Nanobody mutations against an AbiEii/AbiGii family toxin

The target is a bacterial nucleotidyl transferase of the AbiEii/AbiGii toxin family, possibly a single domain of it.

Target sequence: MTLNYSKHKAILLQMLKDIYSDPVLAINLGFKGGTAAMLFYDLNRNSVDLDFDLLDGTKGSEVFEKLQKITANYGKVTESRIKRFNLFNVISYATGEPKIKVEVNRRNFGSRYEMKTIFGISMLVMVPEDMFAHKLMAKFVKL

Starting nanobody, numbered sequentially along the chain: EVQLVESGGGVVQPGGSLRLSCVASRITSPLIIMAWYRQTPGNQRDWLATIIINGISAYADSVKGRFTVSRDNAKNTVYLQMNSLRPEDTALYYCRDRQYNYWGQGTLVTVSS

Nothing here is measured in a lab: every structure and every outcome is a computed prediction.

Mutant 1. Predicted binding strength for the A58L mutant is far lower than for the reference, the best design so far, which here is the starting nanobody. Binder A58, in CDR2, packs against V24 and I27 on a target helix. With leucine in its place, the complex has no reliable pose from which to read contacts. Alanine offers only a methyl group, so a likely explanation is that the two surfaces sit too close here for a longer, branched side chain. The reference keeps A58.

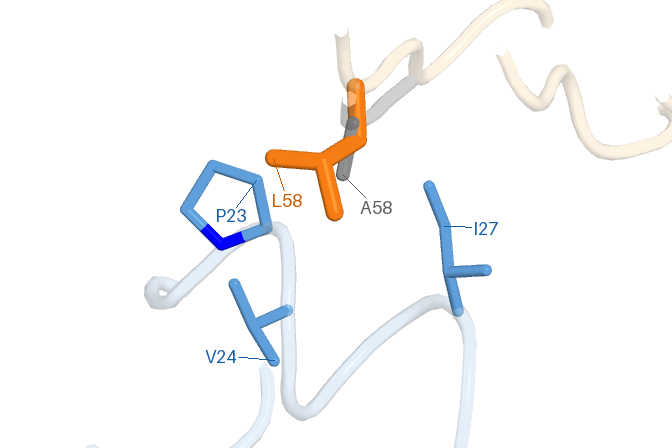
A58L beside target P23, V24 and I27, with the old side chain in gray, the new one in orange and the target's residues in blue. Here and below, any dashes link polar atoms that lie close in one sampled model; only those that persist from model to model count as bonds in the text.

Mutant 2. Relative to the reference, Y100E strengthens the predicted association with the target. Binder Y100, in CDR3, lies against R112 in a target loop, whereas the glutamate makes no lasting contact. The contacts therefore do not explain the gain. A negative charge near the arginine may help at a distance, or the loop may settle better without the ring. Y100E is carried forward.

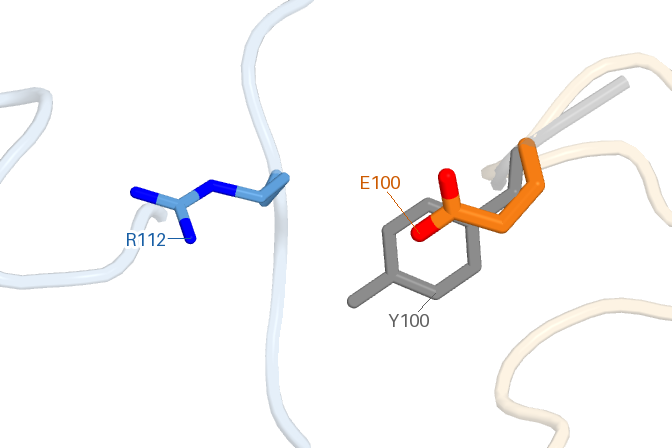
Y100E shown with target R112.

Mutant 3. Adding I56V to the binder should make binding tighter. This CDR2 residue rests on P23 of the target helix both before and after the mutation. Valine keeps the branched, nonpolar character of isoleucine with one carbon fewer, which may fit more comfortably against the proline ring, although the unchanged contact cannot establish that. The reference now carries Y100E and I56V.

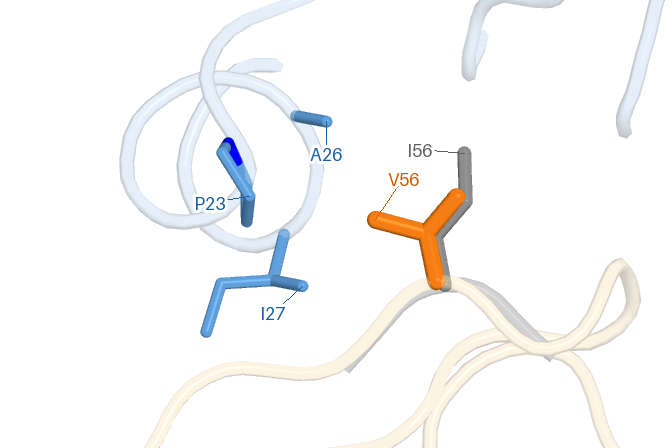
I56V shown with target P23, A26 and I27.

Mutant 4. Binding strength for the I33L and R98K double mutant is predicted to be about level with the reference. In CDR1, binder I33 packs against L124 on a target strand, and the leucine turns to target L55 instead. In CDR3, binder R98 hydrogen-bonds to the backbone of target L55, and both packs and forms a salt bridge with target D56. Lysine retains only the salt bridge. Elsewhere, binder W47 picks up target I27, and binder I52 picks up target A26. The gains and losses may cancel, but the two mutations cannot be judged separately. Neither is kept.

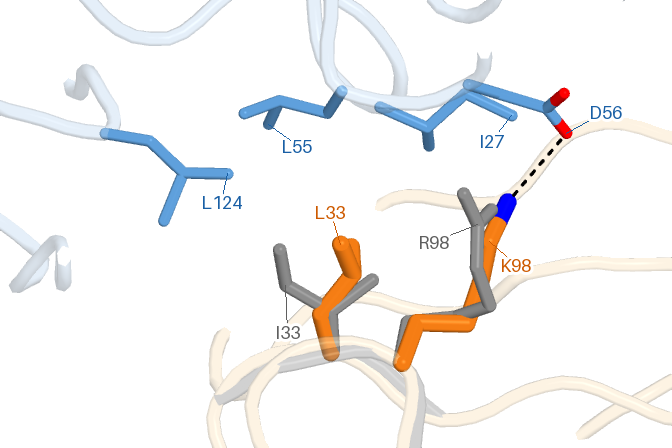
I33L and R98K shown with target I27, L55, D56 and L124.

Mutant 5. Relative to the reference, N54W greatly weakens the predicted association. Binder N54, in CDR2, sits against M115 on a target strand, and the tryptophan mutant has no dependable placement on the target. An aromatic ring can pair well with methionine, but the indole is much larger than the asparagine amide and may be hard to fit without disturbing the rest of CDR2. N54 stays.

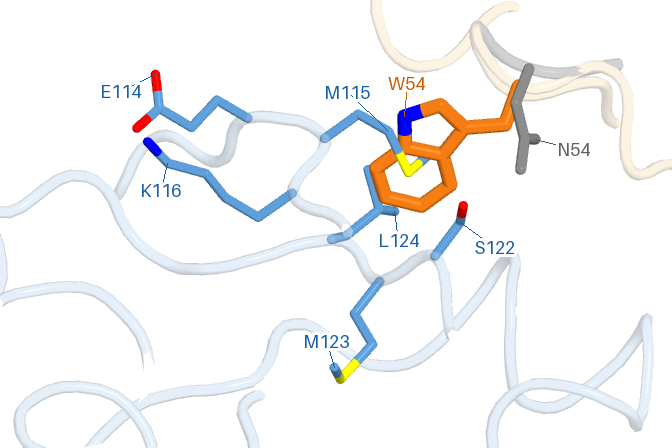
N54W, laid onto the reference's pose, with target residues including M115, S122, M123 and L124.

Mutant 6. Adding E100D to the binder should make little difference to binding. Binder E100 only grazes target R112, while the shorter aspartate forms a salt bridge with it. The new ion pair brings no evident benefit, perhaps because pairing charges at the edge of an interface repays little more than the cost of displacing their water. Either acidic residue seems to serve, and the reference keeps E100.

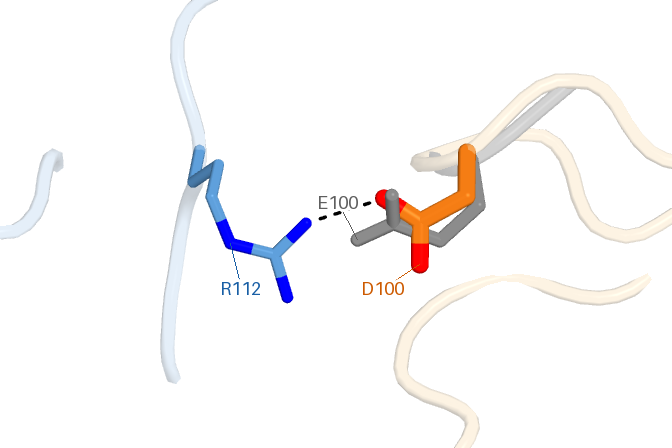
E100D shown with target R112.

Mutant 7. Predicted binding strength for the T50V mutant falls far below that of the reference. Binder T50, in CDR2, packs against target I27, and with valine the binding arrangement becomes too uncertain to interpret. The two side chains are nearly the same shape, and a methyl in place of a hydroxyl might seem to suit an isoleucine partner. The listed packing does not account for the loss. The hydroxyl may support the binder's own local structure, but that is conjecture. T50 stays.

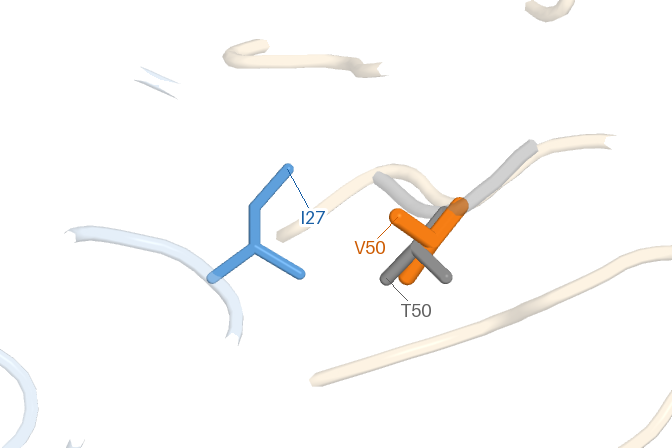
T50V shown with target I27.

Mutant 8. Relative to the reference, E100W weakens the modelled association. The tryptophan packs against target R112, which binder E100 hardly reaches, and so restores the kind of contact the original tyrosine made. Aromatic rings often stack well on arginine, yet both rings tried here fare worse than glutamate, while aspartate matches it. This suggests that negative charge or modest size matters more at this position than direct packing. The mutation is dropped.

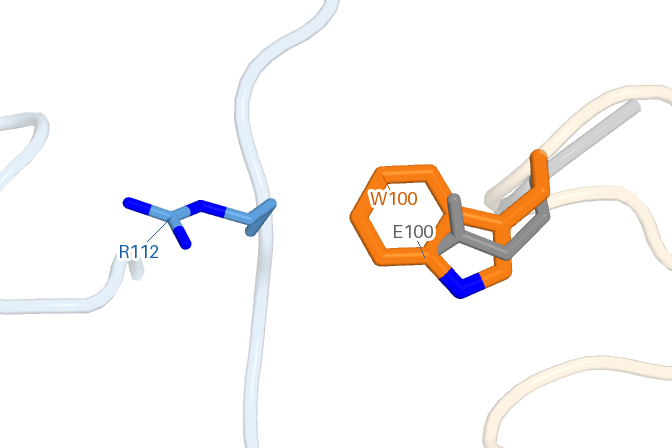
E100W shown with target R112.

Mutant 9. Adding I32Y and R98V together should make binding much weaker. In the reference, binder I32 in CDR1 brushes target Y113 and L124, and binder R98 engages the target's L55 backbone and D56 side chain. The double mutant has no trustworthy pose. Tyrosine could crowd the target strands, and valine has neither the reach nor the polar groups of arginine, so either mutation or both could be responsible. Neither is kept.

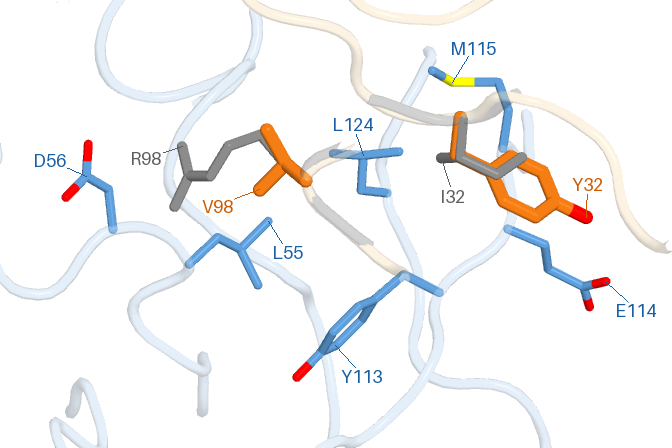
I32Y and R98V, laid onto the reference's pose, with target residues including L55, D56, Y113 and L124.

Mutant 10. Predicted binding strength for the I33R and R98M double mutant is higher than for the reference. Binder R33 retains the isoleucine's packing on target L124, adds packing on target L55, and hydrogen-bonds to the L55 backbone. Binder M98 still lies against target D56, but gives up the salt bridge and its predecessor's hydrogen bond to L55. In effect, the arginine serving that stretch of target backbone moves from CDR3 to CDR1. From there its aliphatic stem can cover the leucines while its tip donates a hydrogen bond, which plausibly offsets the lost ion pair. The gain belongs to the two mutations together, and both join Y100E and I56V in the reference.

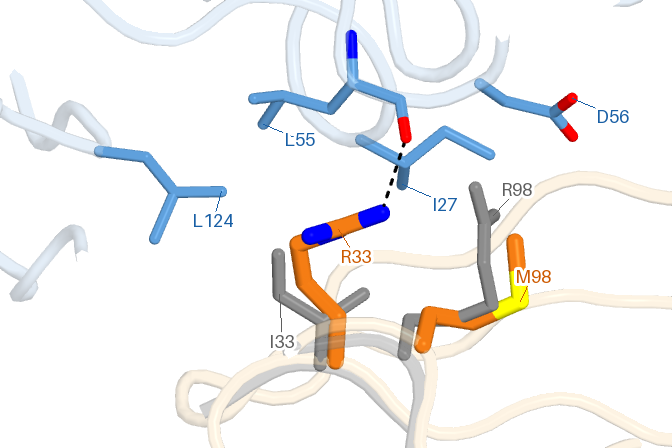
I33R and R98M shown with target I27, L55, D56 and L124.

Mutant 11. Relative to the reference, I53R weakens the predicted association. Binder I53, in CDR2, packs against target M115, and the arginine makes only glancing contact with it. Methionine offers a nonpolar surface and no counter-charge, so the loss probably reflects trading compact hydrophobic packing for a flexible, charged side chain that prefers water. I53 stays.

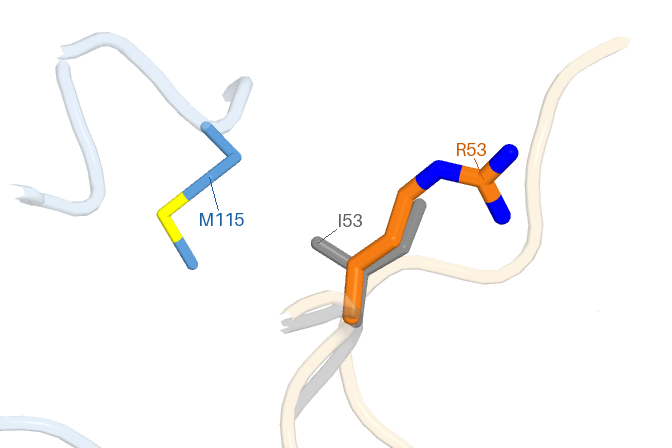
I53R shown with target M115.

Mutant 12. Adding I52L to the binder should leave binding about the same. Binder I52, in CDR2, spans I27 on the target helix and M115 and L124 on the target strands. Leucine reaches the same residues, and framework W47 of the binder gains contact with target I27. This pocket appears to accept aliphatic bulk of this size with either branching pattern. With no clear gain, the reference keeps I52.

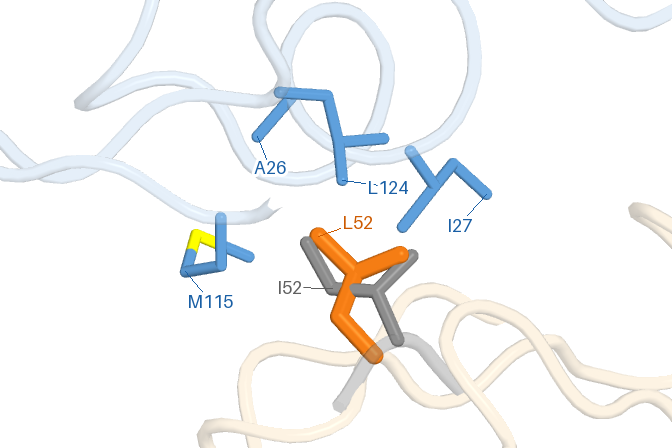
I52L shown with target A26, I27, M115 and L124.

Mutant 13. Binding strength for the I32L and N54W double mutant is predicted to be lower than for the reference. Binder L32 packs against target L124, where the isoleucine only skims Y113 and L124. Binder W54 keeps the asparagine's contact with target M115 and spreads onto S122, M123 and L124, and binder R33 gains a hydrogen bond to the backbone of target I27. However, binder I52 and I53 both lose target M115, and binder A58 loses target V24. The indole seems to win its contacts at its neighbors' expense, consistent with mutant 5, though I32L may contribute. The milder loss here cannot be credited to I32L, because the reference has also changed. Neither mutation is kept.

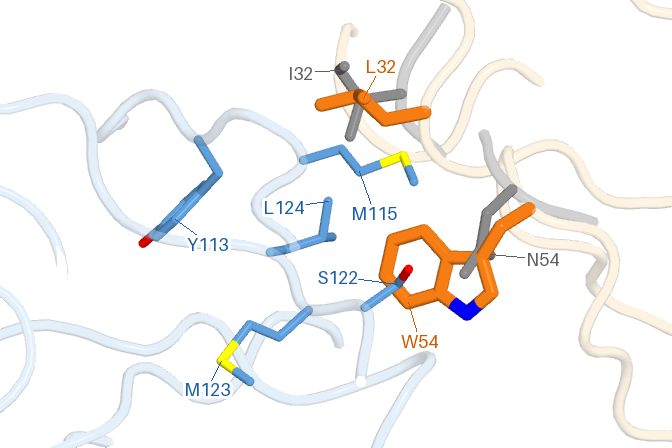
I32L and N54W shown with target Y113, M115, S122, M123 and L124.

Mutant 14. Relative to the reference, I32T does not appreciably alter the predicted association. Like the isoleucine, binder T32 sits at the fringe of target Y113 and L124. A smaller, more polar side chain carries no evident cost, which suggests that little hydrophobic surface is buried here. The reference keeps I32.

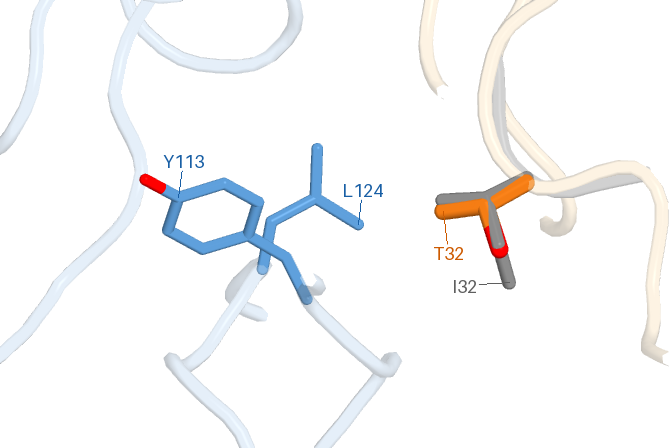
I32T shown with target Y113 and L124.

Mutant 15. Adding S57T and Q99E together should make binding much weaker. At binder position 57, in CDR2, serine and threonine both lie just within reach of target P23 and I27. In CDR3, binder Q99 hydrogen-bonds to the backbone of target Y113, whereas glutamate loses that bond and only brushes target S111, R112 and Y113. Binder I52 also loses target L124. A glutamine amide can donate a hydrogen bond and a carboxylate cannot, which makes Q99E the likelier cause, but neither mutation is tested alone. Both are dropped.

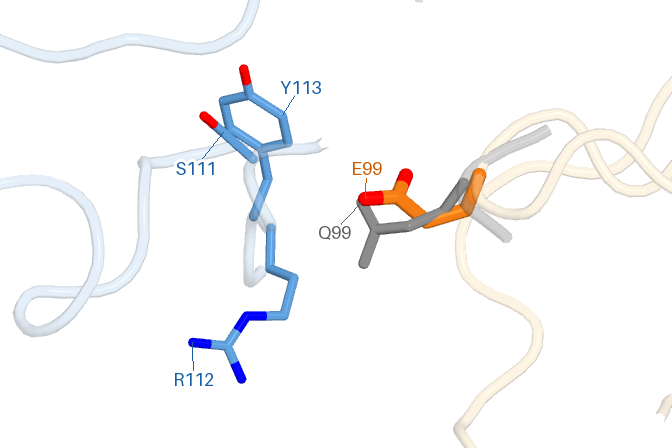
Q99E shown with target S111, R112 and Y113.

Mutant 16. Predicted binding strength for the I32V mutant is roughly level with the reference. Binder V32 has the same marginal contact with target Y113 and L124 as the isoleucine. Together with mutant 14, this suggests that the position is indifferent among these β-branched side chains. The reference is unchanged.

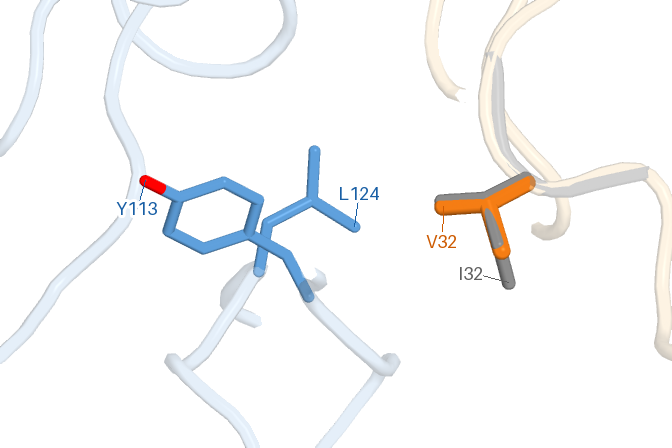
I32V shown with target Y113 and L124.

The best design overall is mutant 10, which carries I33R, I56V, R98M and Y100E. It has a confidently modelled interface and is predicted to bind far better than the starting nanobody.

Final sequence: EVQLVESGGGVVQPGGSLRLSCVASRITSPLIRMAWYRQTPGNQRDWLATIIINGVSAYADSVKGRFTVSRDNAKNTVYLQMNSLRPEDTALYYCRDMQENYWGQGTLVTVSS

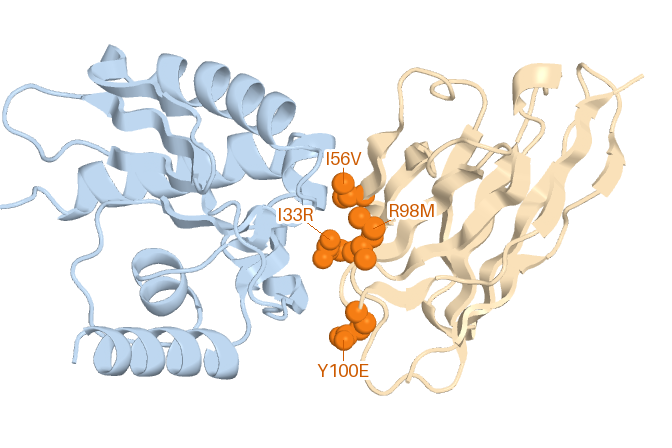
The whole final complex, with the target in pale blue, the binder in pale orange and the side chains that differ from the start as orange spheres.

Against this target, the predictions favor a close-fitting CDR2 over the nonpolar surface formed by target P23, V24, I27, M115 and L124. On the helix side, that means a small alanine at binder position 58, valine at 56 and threonine at 50. Isoleucine or leucine at binder position 52 bridges helix and strands, while binder I53 and the compact N54 cover target M115. Binder W47 adds framework packing on target K59.

Around this core, the predictions favor hydrogen bonds to the target backbone: from binder R33, paired with M98, to target L55, and from binder Q99 to target Y113. Binder position 100 does best with an acidic residue, whether or not it pairs directly with target R112, and position 32 accepts isoleucine, valine or threonine.

The binder changes to avoid are leucine at 58, tryptophan at 54, valine at 50, arginine at 53 and aromatic rings at 100, along with the pairs I32Y with R98V and S57T with Q99E. An added contact or salt bridge does not by itself improve predicted binding, and the predictions favor preserving the existing CDR2 packing over reaching for more surface.